Side-chain changes in a minibinder for a DUF6457 protein

The target is a DUF6457 domain-containing protein from Propionibacteriaceae.

Target sequence: MTEDRSGWRPFIERACQAVGIEPDLIDEDIALELAARVAREGERPMAPVATFILGLAVGSGKGDVDDLKAKIESVA

Starting binder sequence: SMTKKELLKEFEEAAEVLIKMAMEFNPKMSEKEIREVADILKEVFIEFLKEHDEGGEEAMYVLFTIFGRGIKAKA

Folding the sequences together gives this model.
């Protein structure tokens, strides 16, 4: 069931303003999918690391989510 | 099922790991500058916890992605 996060937009906007990025650049669904997979299939302490690295990779414009996940999994 | 205090402690512990990584990924930022960003994100997280009874762990992961994006933007 898709979680309703429409009320999260102000939170995302505040966070993006704090780091100086446009909030439209953030895809929270992709970040949460990666974190859930790492927490359940890998080591739970690696989920913060994986989501941080995803943010770096999205900023580079790589674009392929499967390739980004595989690279993150190989480093973990 | 995690309390607000437990979530904040988990955020703080994870942030220390990520600060060290941010210093490696963006050597142009000082530790002080990176910690200032992390502190602002912690305040945003605290406001989230006041406004929402659920979703704190998920919000934390979104903040960590935003943190990484912000470090890349400043590199």
């Amino acid at each position: 069931m898709t979680e309703d996060r429409s009320g999260w937009r102000p939170f995302i906007e505040r966070a993006c303003q704090a780091v100086g990025i446009e909030p439209d650049l953030i895809d929270e669904d992709i970040a949460l999918e990666l974190a859930a997979r790492v927490a359940r299939e890998g080591e739970r302490p690696m989920a913060p690391v994986a989501t941080f690295i995803l943010g770096l990779a999205v900023g580079s414009g790589k674009g392929d989510v499967d390739d980004l996940k595989a690279k993150i999994e190989s480093v973990a | 099922s995690m309390t607000k205090k437990e979530l904040l402690k988990e955020f703080e512990e994870a942030a220390e790991v990520l600060i060290k990584m941010a210093m490696e990924f963006n050597p142009k930022m000082s530790e002080k500058e990176i910690r200032e960003v992390a502190d602002i994100l912690k305040e945003v997280f605290i406001e989230f916890l006041k406004e929402h009874d659920e979703g704190g762990e998920e919000a934390m992961y979104v903040l960590f992605t935003i943190f990484g994006r912000g470090i890349k933007a400043k590199a």

Nothing here rests on measurement; every structure and every effect on binding is a prediction.

The first round makes T65A in the binder's third helix, and predicted binding is about the same. Threonine lies against target A31 and hydrogen-bonds to the backbone of target T51, whereas alanine simply rests on T51. Backbone hydrogen bonds appear from binder Y61 and R69 to target T51 and G55, respectively, and may compensate. The starting design remains the parent, the best design so far, on which the next mutation is made.

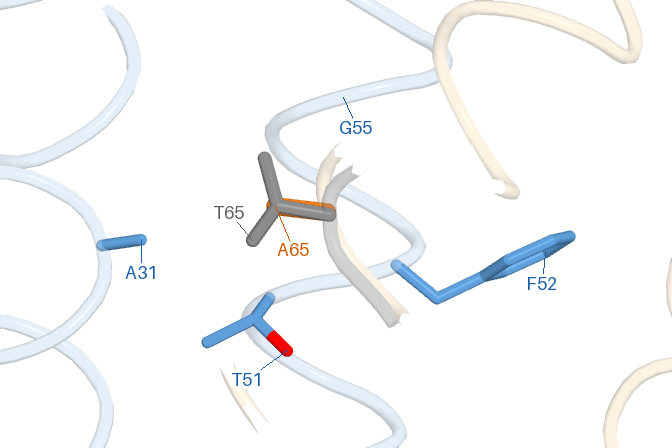
T65A beside target A31, T51, F52 and G55, with the old side chain gray, the new one orange and target residues blue. In every panel, a dashed line is a polar contact in that particular model; the text counts only contacts that most of the models share.

Round two changes the neighboring position with F64N, and the variant is predicted to bind far worse. The parent's phenylalanine lies against target P48, a common pairing of an aromatic ring with proline. With asparagine, the binder cannot be placed reliably on the target. A small polar amide is probably a poor replacement for that nonpolar surface, and F64 stays.

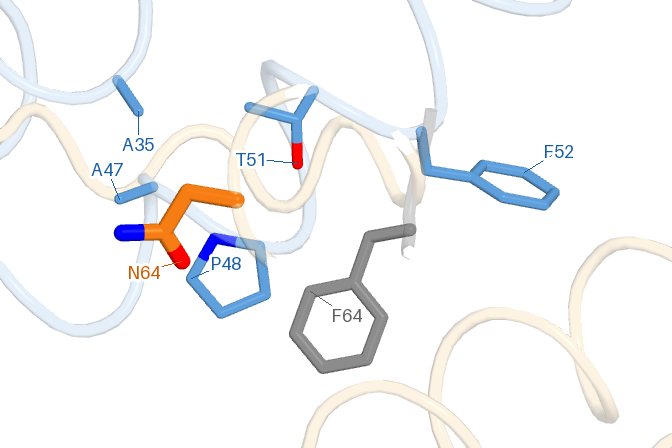
F64N laid onto the parent's pose, with target A35, A47, P48, T51 and F52.

With A59Y, also in the third helix, round three gives a design predicted to bind worse. Tyrosine keeps alanine's contacts with target W8 and F11 and adds a hydrogen bond to the F11 backbone. However, binder E51 loses its salt bridge to target R14, and binder L63 loses contact with F11. The large ring seems to disturb its neighbors more than the new bond repays, so alanine is retained.

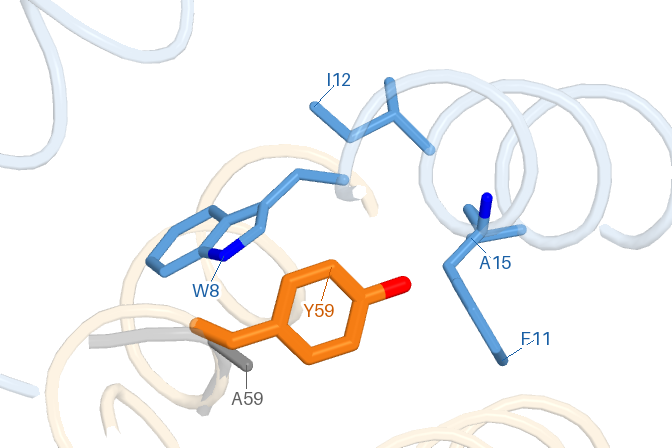
A59Y among target W8, F11, I12 and A15.

Round four combines V44Y+G68F and is predicted to bind far worse. In the parent, V44 on the second helix nestles against target F11, R14 and A15, while G68 on the third grazes target F52, G55 and L56. The variant has no dependable modelled arrangement. Either ring could crowd the facing helices apart, but their effects cannot be separated, and neither is kept.

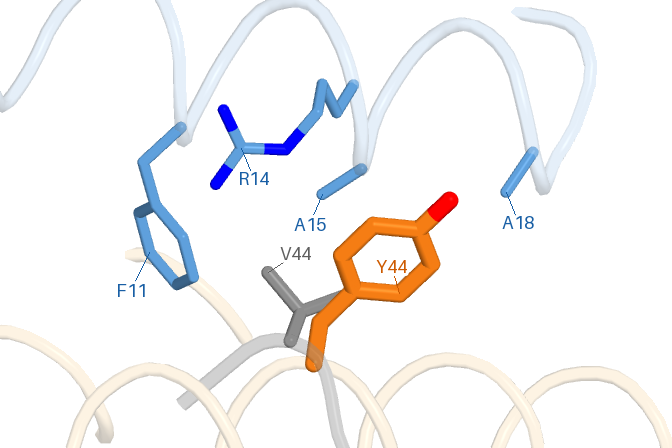
V44Y with target F11, R14, A15 and A18.

In round five, E51D+T65S leaves predicted binding essentially unchanged. The shorter aspartate, at the end of the second helix, hardly reaches target R14 and gives up the salt bridge. Serine, like alanine before it, touches target T51 without threonine's hydrogen bond. Neither polar interaction appears essential, and the parent stands.

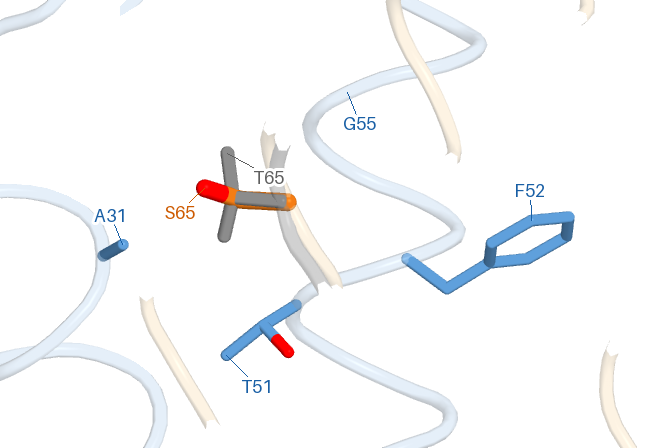
T65S near target A31, T51, F52 and G55.

Round six introduces L63F+G70V in the third helix, and this design is predicted to bind better. Binder position 63 exchanges leucine's contact with target F11 for phenylalanine's with target A15. Valine settles against target V19 and I21, which glycine only skimmed, while binder E51 trades its salt bridge for contact with target F11. Fuller coverage of nonpolar surface plausibly explains the gain, although neither mutation is tested alone. Both pass into the new parent.

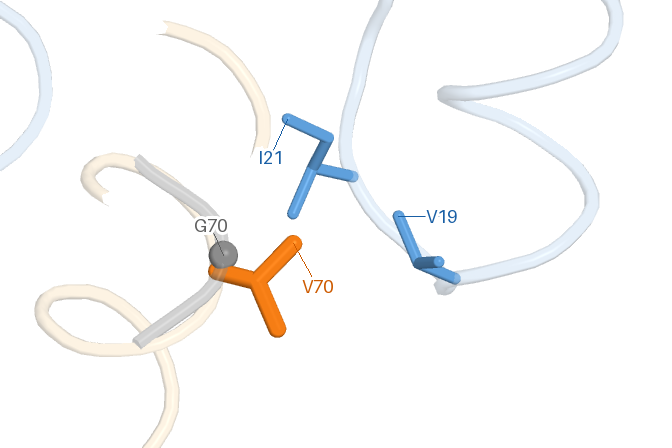
G70V facing target V19 and I21.

The pair in round seven, F25Y+G68H, is predicted to bind far worse than that parent. F25, in the first helix, had leaned on target L56, but neither the tyrosine nor the histidine holds a lasting contact with the target. Hydrogen bonds from binder T65 and R69 to the backbone of target T51 and G55 also disappear. Together with round four, this suggests little room at position 68, though each variant carries a second mutation. The pair is dropped.

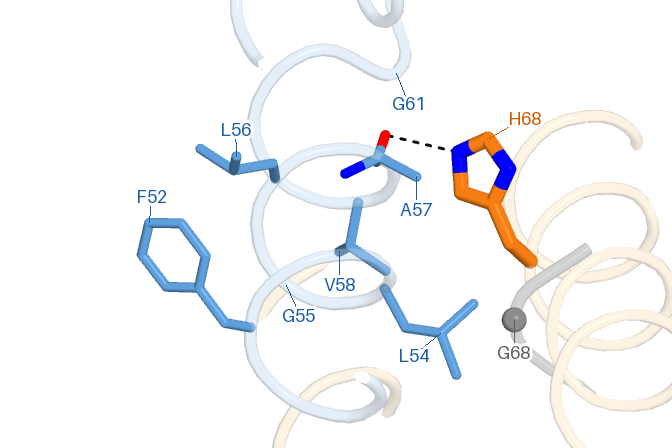
G68H alongside target F52, L54, G55, L56 and V58.

Round eight makes K72A near the end of the third helix, and the design is predicted to bind better. Lysine lay against target L56 and V58; alanine sits against L56 and G59. Nearby, binder R69 loses its backbone hydrogen bond with target G55 and gains a bond to the backbone of target L25. A methyl group may suit this uncharged patch better than a flexible, charged chain, and alanine also favors a helix. K72A joins the parent.

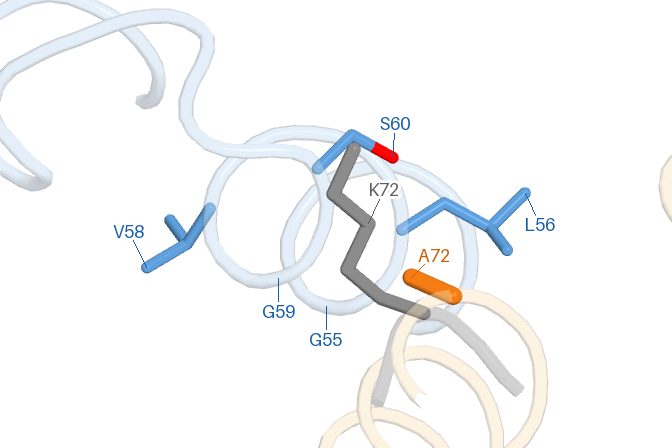
K72A with target G55, L56, V58, G59 and S60.

D53S, in round nine, makes no appreciable difference to predicted binding. The position lies in the loop between the binder's second and third helices, and neither aspartate nor serine stays in touch with the target. Its charge apparently matters little to recognition, and the parent keeps D53.

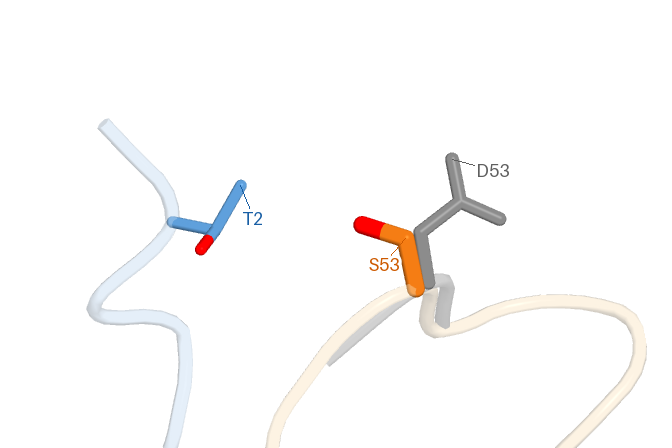
D53S shown with target T2.

Round ten tries V17S+F64L, giving a variant predicted to bind worse. In the first helix, serine loses valine's faint contact with target V49, and binder M21 also parts from V49. Leucine still meets target P48, but without a broad, flat ring. The cost may come from either site, though a preference for phenylalanine at 64 would agree with round two. Neither mutation is carried forward.

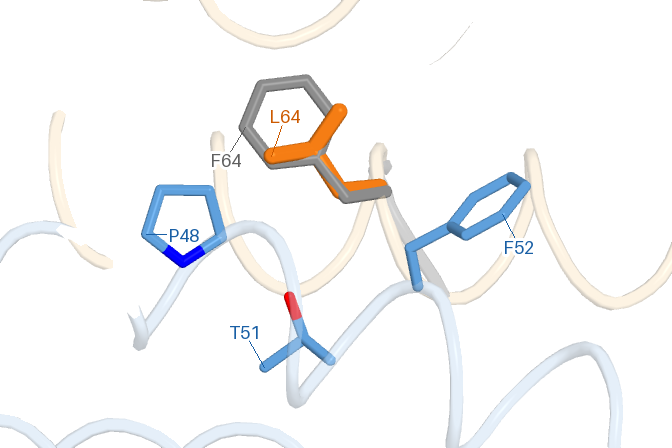
F64L beside target P48, T51 and F52.

For round eleven the mutations are A14T+I40S, and the result is predicted to bind better. Threonine in the first helix touches target P48, as alanine did. Serine in the second helix only brushes target A18 and V19, where isoleucine made firm contact. Elsewhere, binder L41 regains target A15, and binder E58 forms hydrogen bonds with target T2. The contacts at the mutated sites do not explain the gain, which may reflect a small shift in how the binder sits. This variant becomes the parent.

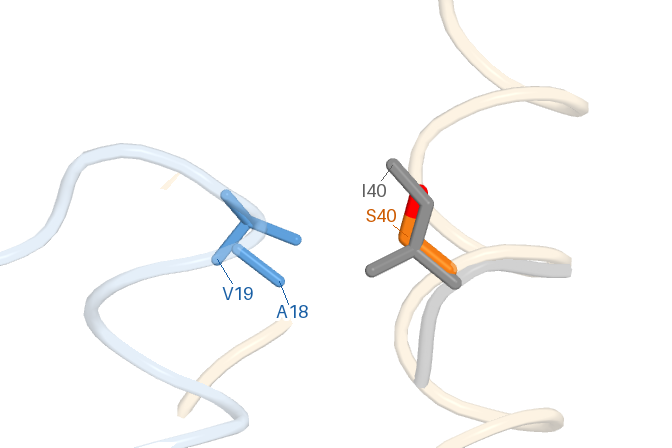
I40S opposite target A18 and V19.

Round twelve brings L41E+A72I, which is predicted to bind far worse. Leucine in the second helix covered target A15 and V19; glutamate keeps only V19 and brings a charge to a nonpolar surface. Isoleucine adds target S60 to alanine's contacts, while binder E58 loses its hold on target T2. The cost of shielding a carboxylate from water is a likely cause, although extra bulk at 72 may contribute. Both are set aside.

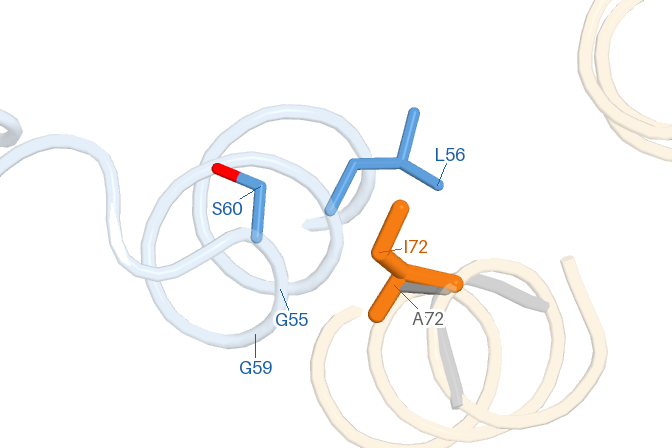
A72I near target G55, L56, G59 and S60.

In round thirteen, the design carrying A22E+S40Y is predicted to bind worse. Tyrosine restores close contact with target A18 and V19. Glutamate in the first helix grazes target L56, where alanine had grazed target F52. That helix meanwhile loosens, as binder M21 leaves target V49 and I53 and binder F25 leaves L56. A charge beside this hydrophobic cluster could be responsible, but so could the added ring, and the parent is unchanged.

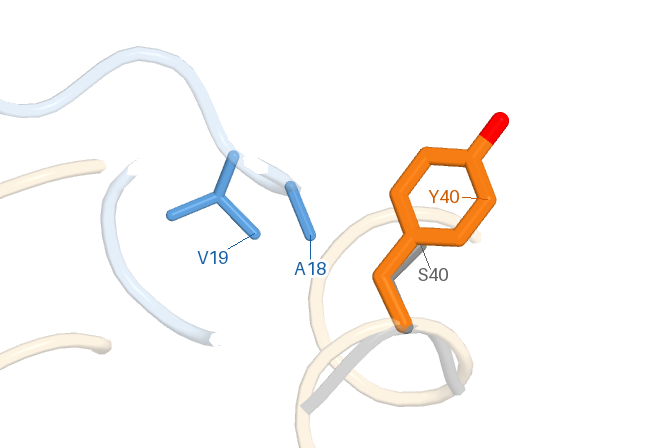
S40Y with target A18 and V19.

F25W+A59F follows in round fourteen and is predicted to bind worse. Tryptophan keeps target L56 and extends to target S60. Phenylalanine reaches target W8, F11 and I12, where the parent's alanine meets only W8. Its neighbor, binder E58, loses contact with target M1 and its hydrogen bonds to target T2. As with A59Y, a ring at 59 may displace useful interactions, though tryptophan's share is unknown. Neither mutation is adopted.

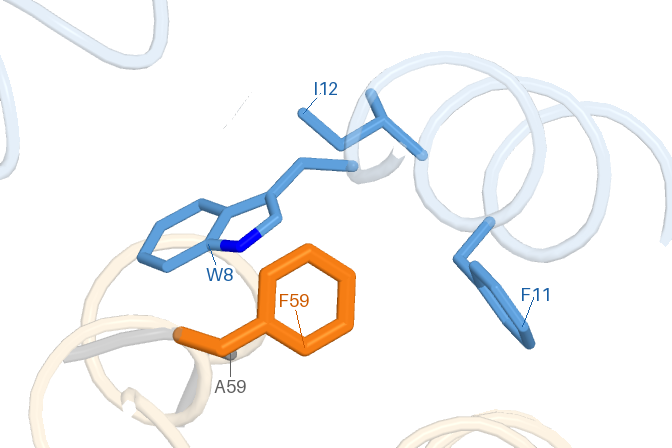
A59F among target W8, F11 and I12.

Round fifteen tests Y61F in the third helix, and the variant is predicted to bind about as well as the parent. Both rings lie against target L32, A35, A47, P48 and T51. The hydrogen bond to T51 survives because it uses the binder's backbone. The ring therefore seems to do the work, with little help from the hydroxyl. Tyrosine remains.

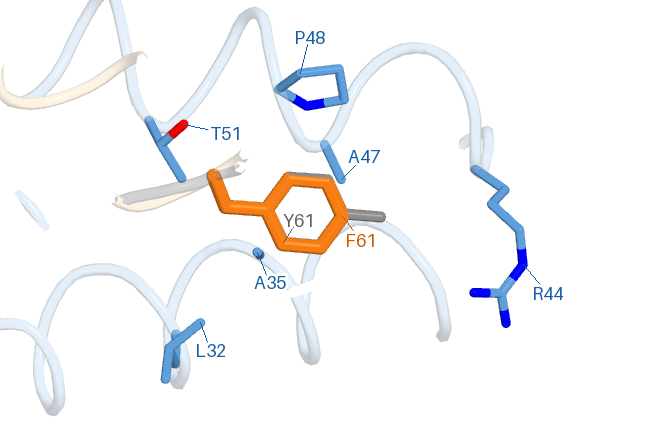
Y61F with target L32, A35, R44, A47, P48 and T51.

With V62N+V70F, both in the third helix, round sixteen yields a design predicted to bind far worse. Asparagine keeps valine's contacts with target I12 and E28 and hydrogen-bonds to the E28 backbone, but loses target L32. Phenylalanine at 70 holds target V19 yet loses target I21, despite its size. A polar group among hydrophobic neighbors and an ill-fitting ring are both plausible causes, and both valines stay.

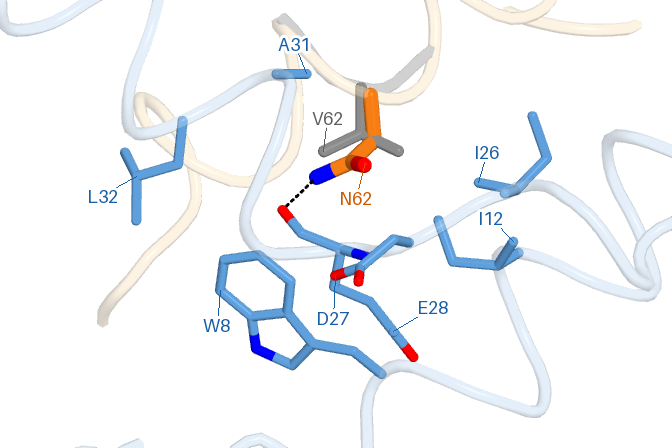
V62N amid target W8, I12, E28, A31 and L32.

The best design of the series is the one from round eleven. It carries A14T+I40S+L63F+G70V+K72A and is predicted to bind far better than the starting design, with a confidently modelled interface.

Final binder sequence: SMTKKELLKEFEETAEVLIKMAMEFNPKMSEKEIREVADSLKEVFIEFLKEHDEGGEEAMYVFFTIFGRVIAAKA

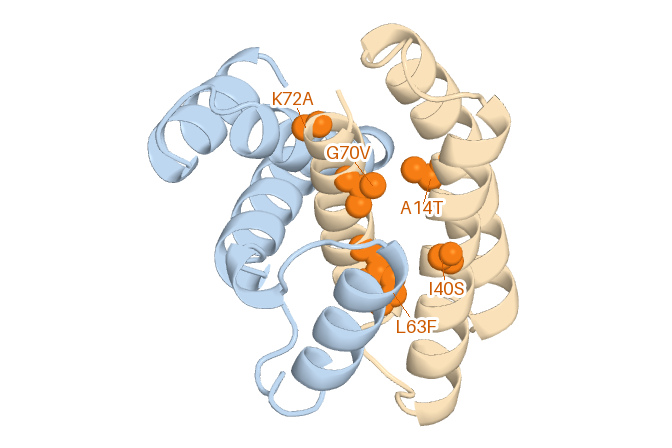
The whole final complex, with the target pale blue, the binder pale orange and side chains that differ from the start as orange spheres.

Against this target, the predictions favor a largely nonpolar face centered on the binder's third helix. They favor aromatic rings at binder positions 61 and 64, around target P48, with tyrosine or phenylalanine serving at 61. Compact hydrophobic residues suit 62 and 70, and F63, which arrives together with V70, covers target A15. On one flank, binder L18, M21 and F25 cover target V49, F52, I53 and L56. On the other, binder L41, V44 and F48 meet the target helix running from W8 to V19.

Small side chains are favored at binder positions 59 and 72, where alanine does best, and probably at 68, where glycine is retained. The salt bridge from binder E51, the hydroxyl of T65 and the charge of D53 appear dispensable. The predictions argue against a polar residue at 64 and a large ring at 59. On the weaker evidence of paired mutations, they also argue against charge or polarity at 22, 41 and 62, and against rings at 44, 68 and 70. An added contact or hydrogen bond seems to be of little use when it unsettles the packing around it.